A methionine sits near the middle of the binding site on this DUF2726 domain-containing protein from Verrucomicrobiota, with a proline beside it and a largely nonpolar helical face nearby. The binder designed against it was a 90-residue minibinder. All structures and outcomes described here were computational predictions, and none was tested in an experiment.

Target sequence: MQTSPATSALFPSESSTIPTRFLTSDEALFYACLENLTAQRCHIQCKPRLSEILHDESVAGFLKICQRHIDFLVYRKEDWLPMVALEFEDDSPGKASRKPRDRQLANDIFLTLGIPLLRVHAKEITQMPTLLHKLTAAWEQRNVYLASAPPPAEEPPPRPPTEPLKTPSNATTRLMGKAAFAHIS

Starting binder: GKKLASKFFKKLMKVLEAIEKFEGVDEDLKKAADKIVKEILKVLVDTKMDDEEKAKKIKELFEKLKDIFEKAHGKDDDGTSFIKLLLDDL

Backbone model:
Amino acid sequence: MQTSPATSALFPSESSTIPTRFLTSDEALFYACLENLTAQRCHIQCKPRLSEILHDESVAGFLKICQRHIDFLVYRKEDWLPMVALEFEDDSPGKASRKPRDRQLANDIFLTLGIPLLRVHAKEITQMPTLLHKLTAAWEQRNVYLASAPPPAEEPPPRPPTEPLKTPSNATTRLMGKAAFAHIS
Amino acid sequence: GKKLASKFFKKLMKVLEAIEKFEGVDEDLKKAADKIVKEILKVLVDTKMDDEEKAKKIKELFEKLKDIFEKAHGKDDDGTSFIKLLLDDL
């Protein structure tokens, strides 16, 4: 059954496949909804690995996070601070539902980080005003946490790249913390 | 492009807010409306369709949504009149 050695020397190989899409159709639609609900005043990252937002020096801890991701992570635009995490569930025939253990791990991680975790089903895409209220409430919950949290442990964290500058309006940004989504409602 | 999508998304949000305020909407009509909303969203995110095509398709889909509203609540209902005004602004 072995093919020639030249075939086995290359990666990607014949056993490698390229997914046709990074996001399912419902995931892409949900992303577009998030962009419009946030009015491009946030950064939205698709499928970030958990090891990018949580460090664990133990072997056991690293193994838990290195191959897992969250579906979407919403960031405050000015400083790339993570504000709200989202898990998106759809009924795609080839997509397995998450196991209870994996859901609990995500709960534990985002509780520890003080980042609210919203779970949204694909059927809720058409309930955008309700989704907006959930996002707004989660954003405010995050703000409450940030106001009361101890100072972060200092190691200079990797900063996201600074976007091309507009002079930040901190007063507008602070005012828009609650109202980041108000122009829609 | 982006400006067109943002404009239609804002109008869609106002229509959905009006729909959410209506009590007693039949579940079959809700499902039909949800299907049309999903189609509007698909048109909004389409990258191959130019703005003229998008506007035309979205206006057709909003007319279907208005028809569902009229079946659910009648033409003279205050909520139906509000939806009609929003659609005329397209």

That methionine, M128, belonged to a mostly helical stretch of the target running from I125 to L132, while the neighboring face ran from D26 to L37. The binder met them with two helices. From helix 1, F9 lay against the target's C33, N36, L37 and M128, while L12, M13 and L16 also gathered around M128, and E17 and E20 reached P129. From helix 2, D34 and V37 met the target's T126, and K38, L41, K42 and V45 lined up around its L29. Each variant was made from the best design so far, called the parent, and compared with it.

The first variant, K3E with E70A, was checked in silico and looked like a wash. Neither position, in binder helices 1 and 3, had a steady contact with the target before or after, which probably explains why changing their charges mattered so little. The parent was kept.

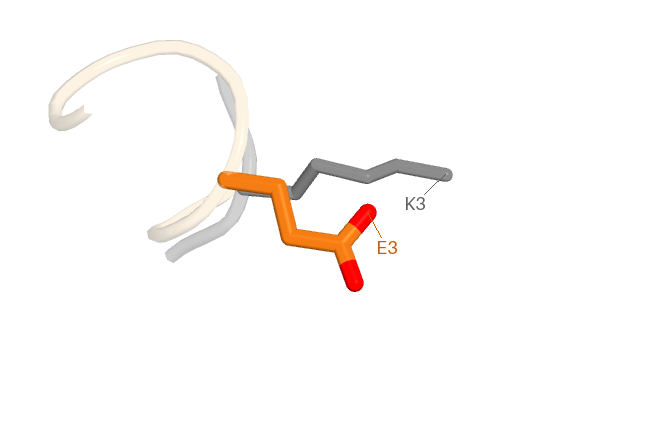
K3E, with no target residue near enough to draw; close-ups show the old side chain in gray, the new one in orange and target residues in blue. Each close-up shows one of several predicted models, with close polar atoms joined by dashes; the discussion ignores those that don't recur across predictions.

Binding was evaluated for S6N with D34Y, and the pair was predicted to hurt it badly. The binder's S6 had only grazed the target's N36, whereas D34 had rested against T126 and hydrogen-bonded to it. The variant had no reliable binding pose. A bulky tyrosine may have been unable to reproduce the short carboxylate's hydrogen bond, though a contribution from S6N could not be excluded.

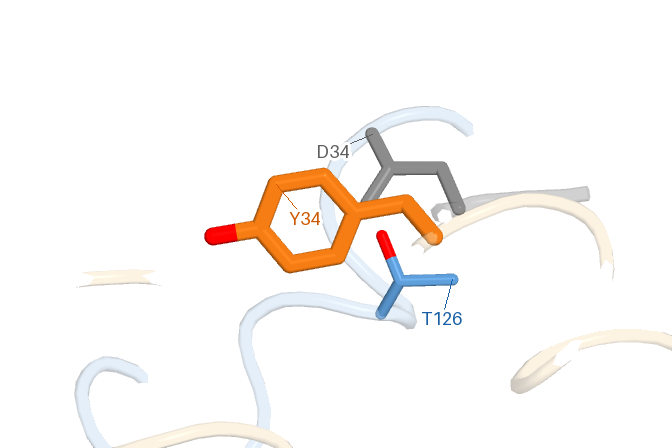
D34Y beside the target's T126.

Modeled next were F9N and L41M, which appeared to impair binding severely. The binder's F9 and L41 had both touched the target's C33 and M128, with L41 also reaching L29. Asparagine put a small polar amide where a hydrophobic ring had been, and methionine replaced a branched side chain with a flexible one. The model could no longer place the binder with confidence, and either mutation could have been responsible.

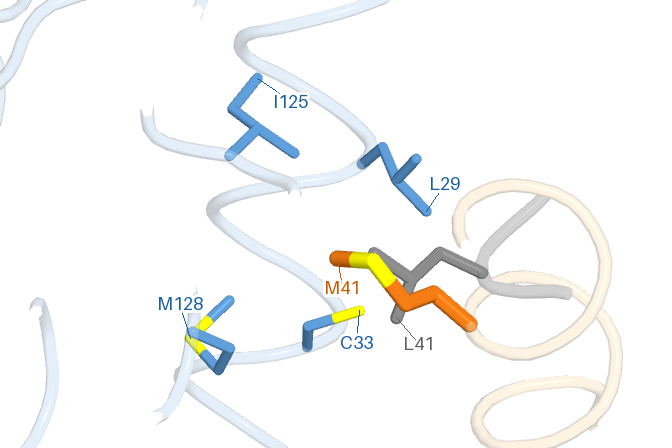
L41M with the target's L29, C33, I125 and M128.

The variant carrying F9I and L41F seemed, by prediction, to bind far less strongly than the parent. Both positions stayed hydrophobic, yet no dependable pose emerged. This suggested that shape mattered around the target's C33: isoleucine may have fallen short of the surface F9 had covered, or a ring at 41 may have been too large.

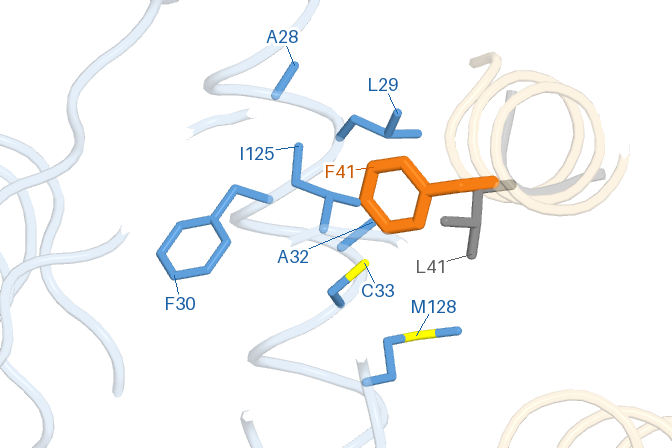
L41F, laid onto the earlier design's pose, with the target's A28, L29, F30, A32, C33, I125 and M128.

Checked computationally, E17A with H73F looked like a downgrade. The binder's E17 had leaned on the target's P129, which alanine only brushed, while loop position 73 made no steady target contact as either residue. Losing the glutamate's methylene groups against the proline ring was a plausible cause, although H73F might have acted through the binder's own fold.

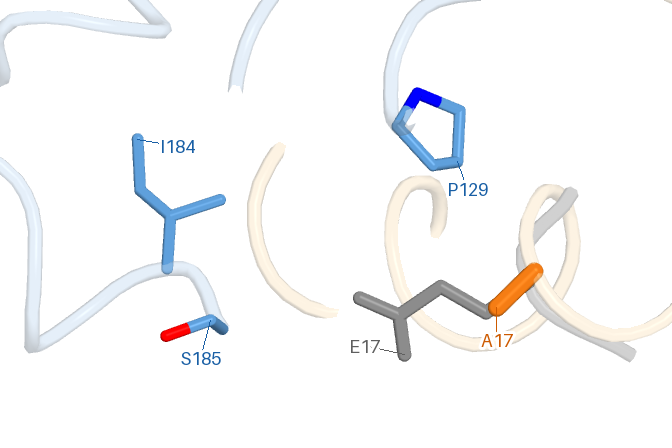
E17A near the target's P129, I184 and S185.

M13Y and L16F were evaluated together and were predicted to hurt binding. In binder helix 1, M13 had reached the target's L37, M128, P129, L132 and I184, and L16 had covered M128 and P129. With rings at both positions, the pose became uncertain. Two rigid aromatics a helical turn apart may have crowded a surface that aliphatic chains could follow.

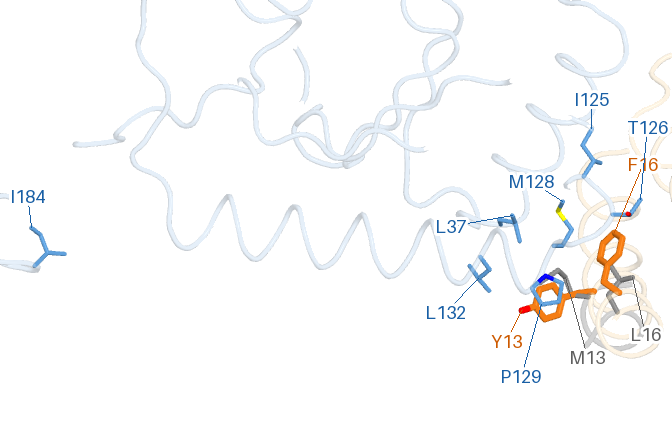
M13Y and L16F with the target's L37, I125, T126, M128, P129, L132 and I184.

K2R, modeled alone, appeared to leave binding unaffected. The lysine, at the start of binder helix 1, had no steady partner on the target, and the arginine kept the same charge while making only glancing contact with Q40. The mutation was not carried forward.

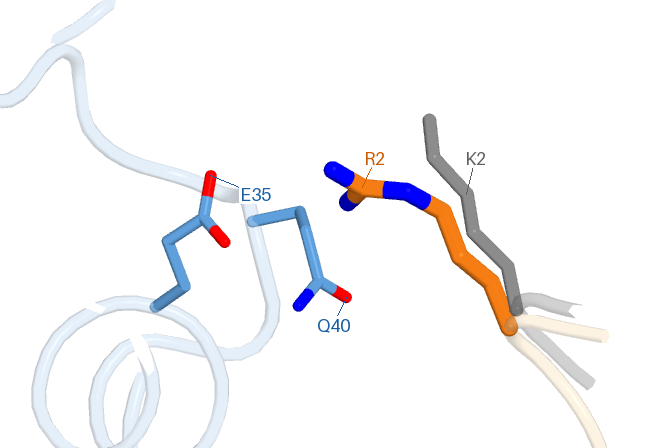
K2R near the target's E35 and Q40.

It seemed from the prediction that the variant with E20D and L41I bound less strongly than the parent. The binder's E20 had lain against the target's P129 and hydrogen-bonded to T130, and aspartate, one methylene shorter, might not have reached as far. Isoleucine also changed the shape presented to L29, C33 and M128. No trustworthy pose was available to separate the two effects.

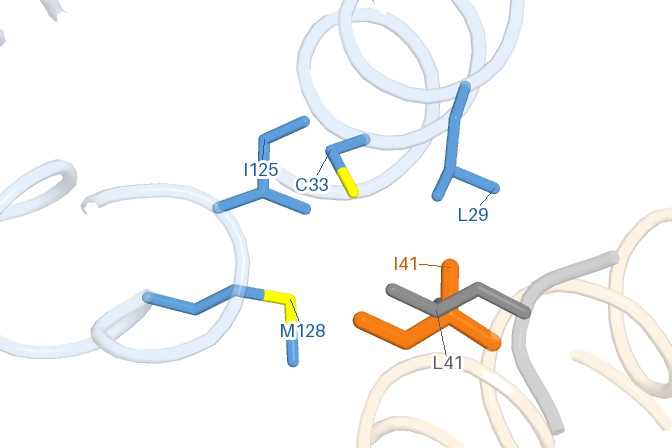
L41I with the target's L29, C33, I125 and M128.

L41I was then checked by itself in silico, and looked like a downgrade. The isoleucine still touched the target's L29, C33 and M128, so the contacts did not explain the loss. Branching closer to the backbone may have worsened the fit or strained helix 2. This mutation could therefore have accounted for the previous result, leaving the effect of E20D unresolved.

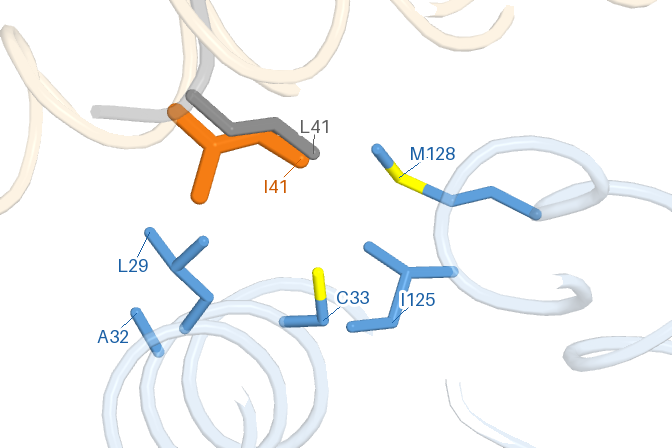
L41I with the target's L29, A32, C33, I125 and M128.

Binding was evaluated for V37I, which was predicted to help it. Both valine and isoleucine at this helix 2 position rested on the target's T126, and the extra carbon probably filled the space against the threonine more completely. The binder's L41 lost its contact with M128, but the net result was still favorable. V37I became part of the parent.

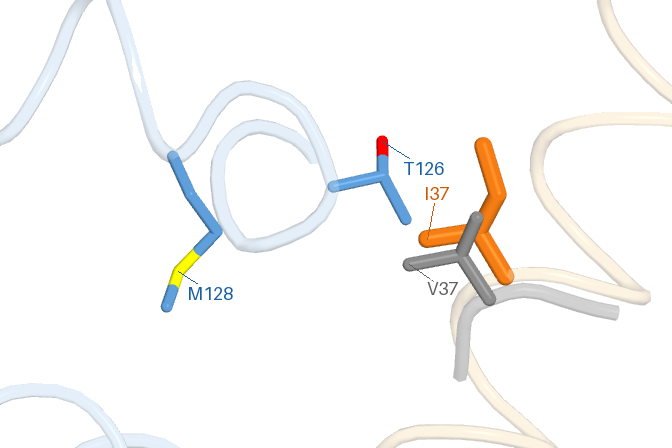
V37I with the target's T126 and M128.

The next model carried F8Y and K59R, and binding appeared essentially unchanged. These conservative mutations, in binder helices 1 and 3, had no steady target contacts before or after. Elsewhere, the binder's M13 regained a contact with the target's I184 that had lapsed in the parent, with no evident benefit. Neither mutation was kept.

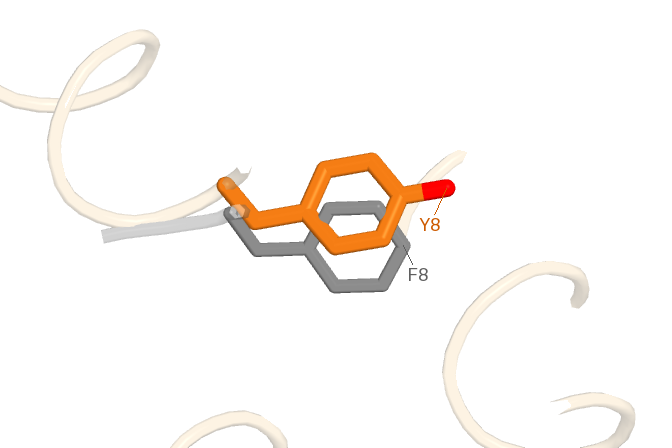
F8Y, with no target residue close enough to be drawn.

The L16Y and L41F variant was predicted to bind far less strongly than the parent, and it had no convincing pose. In the parent, the binder's L16 lay over the target's M128 and P129, and L41 sat against L29, C33 and I125. Both variants containing L41F had now fared very poorly, as had, to differing degrees, both with a ring at 16. Crowding was a reasonable inference, but none of these mutations had been tested alone.

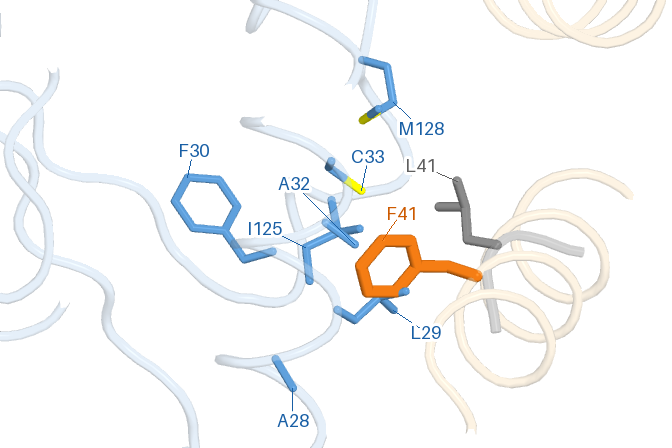
L41F, superimposed on the earlier design's pose, with the target's A28, L29, F30, A32, C33, I125 and M128.

An in silico check of F9S with V45I pointed to a major downgrade. Serine removed the binder ring that had spanned the target's C33, N36, L37 and M128, while isoleucine added bulk where V45 had met L29 and A32. The binder's placement was again unreliable. Every variant lacking F9 had suffered a large predicted loss, which implicated the ring, although each carried a second interface mutation.

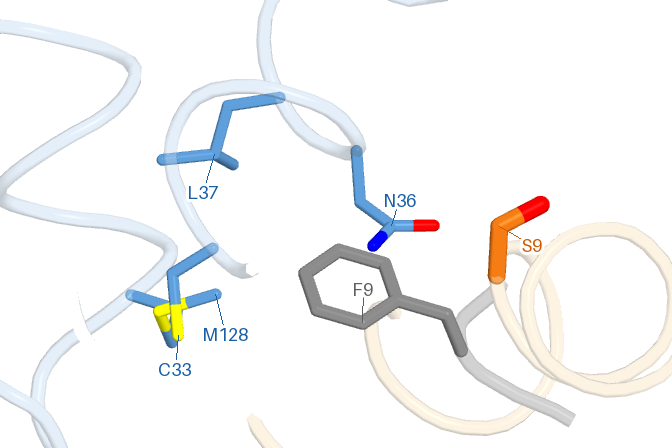
F9S, laid onto the earlier design's pose, with the target's C33, N36, L37 and M128.

L16M and L44I were evaluated as a pair and helped predicted binding. The binder's M16 kept the leucine's contacts with the target's M128 and P129 and extended to T126, while position 44 in helix 2 made no steady target contact either way. A long, flexible chain may have followed this surface better than leucine or the rings tried earlier, but L44I could also have contributed from within the binder. Both mutations were carried forward.

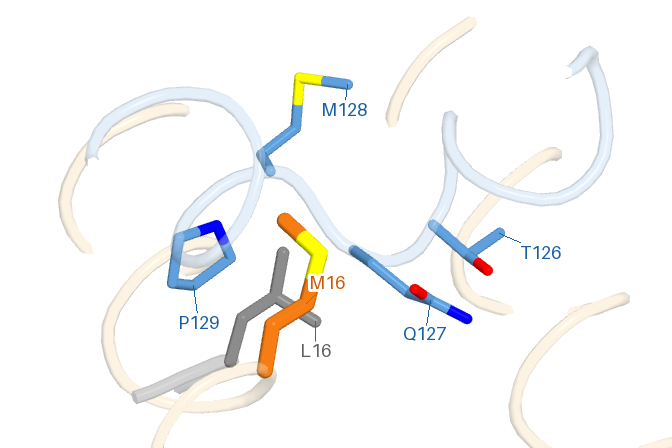
L16M with the target's T126, Q127, M128 and P129.

Modeled on that new parent, K2R with L12M appeared to enhance binding. The binder's L12 had by then lost its steady contact with the target's M128, and neither M12 nor R2 formed one with any target residue. Elsewhere, the binder's L41 gave up its contact with I125. The contacts did not account for the gain. The earlier neutral result for K2R hinted at L12M, but it came from a different parent. Both mutations were retained.

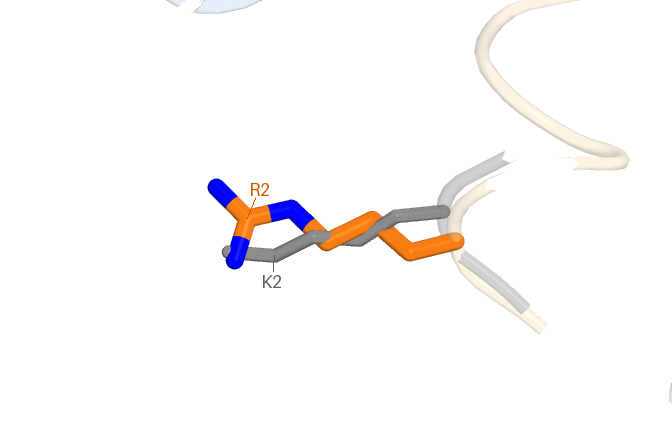
K2R, with no target residue within drawing range.

The variant with I37A and K38E seemed, in the model, to bind far less strongly than the parent. Alanine hardly reached the target's T126, where isoleucine had rested. The binder's K38 had formed a salt bridge with the target's D26 and lain along L29, whereas E38 placed a negative charge close to that aspartate. The binder's D34 also lost its hydrogen bond and packing with T126. Charge repulsion and lost packing probably both contributed, and the parent stood.

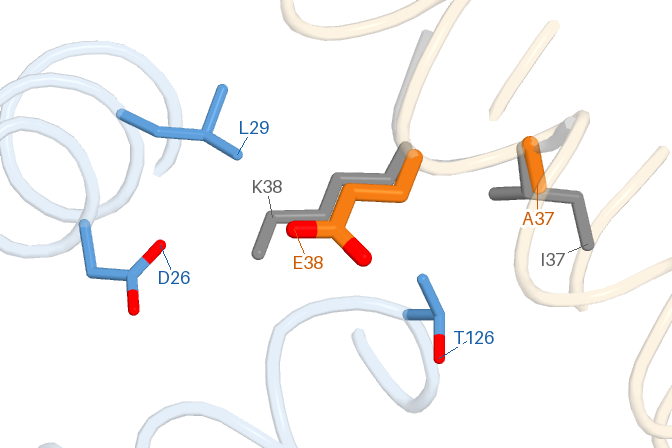
K38E and I37A with the target's D26, L29 and T126.

The best design overall carried K2R, L12M, L16M, V37I and L44I. It was predicted to bind far better than the starting design, with a confidently modeled interface.

Final binder: GRKLASKFFKKMMKVMEAIEKFEGVDEDLKKAADKIIKEILKVIVDTKMDDEEKAKKIKELFEKLKDIFEKAHGKDDDGTSFIKLLLDDL

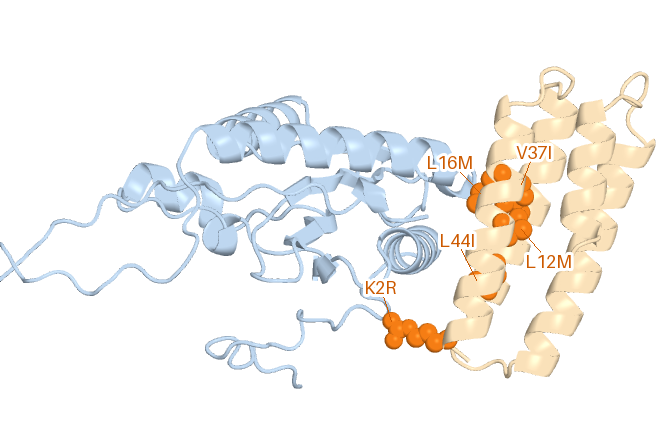
The final complex, with the target in pale blue, the binder in pale orange and side chains that differ from the start as orange spheres.

Taken together, the predictions favored a closely fitted hydrophobic center with polar contacts at its edges. On binder helix 1, that meant phenylalanine at 9 against the target's C33, N36 and L37, and flexible methionines at 13 and 16 over M128 and P129. Glutamates at 17 and 20 covered P129, with E20 also hydrogen-bonding to T130. On helix 2, the favored residues were aspartate at 34 and isoleucine at 37 against the target's T126, lysine at 38 opposite D26, and leucine at 41 against C33. The binder's K42 and V45 completed the interface at L29 and A32. Methionine at 12 belonged to the best design, though its role was unclear.

The predictions disfavored variants with smaller residues at 9 or 17, aromatics at 13, 16, 34 or 41, alanine at 37, or a negative charge facing the target's D26. Those warnings all came from paired mutations, whereas isoleucine at 41 was disfavored on its own. The clearest predicted gain from a single mutation came from a modest one, an extra carbon at 37 against the target's T126.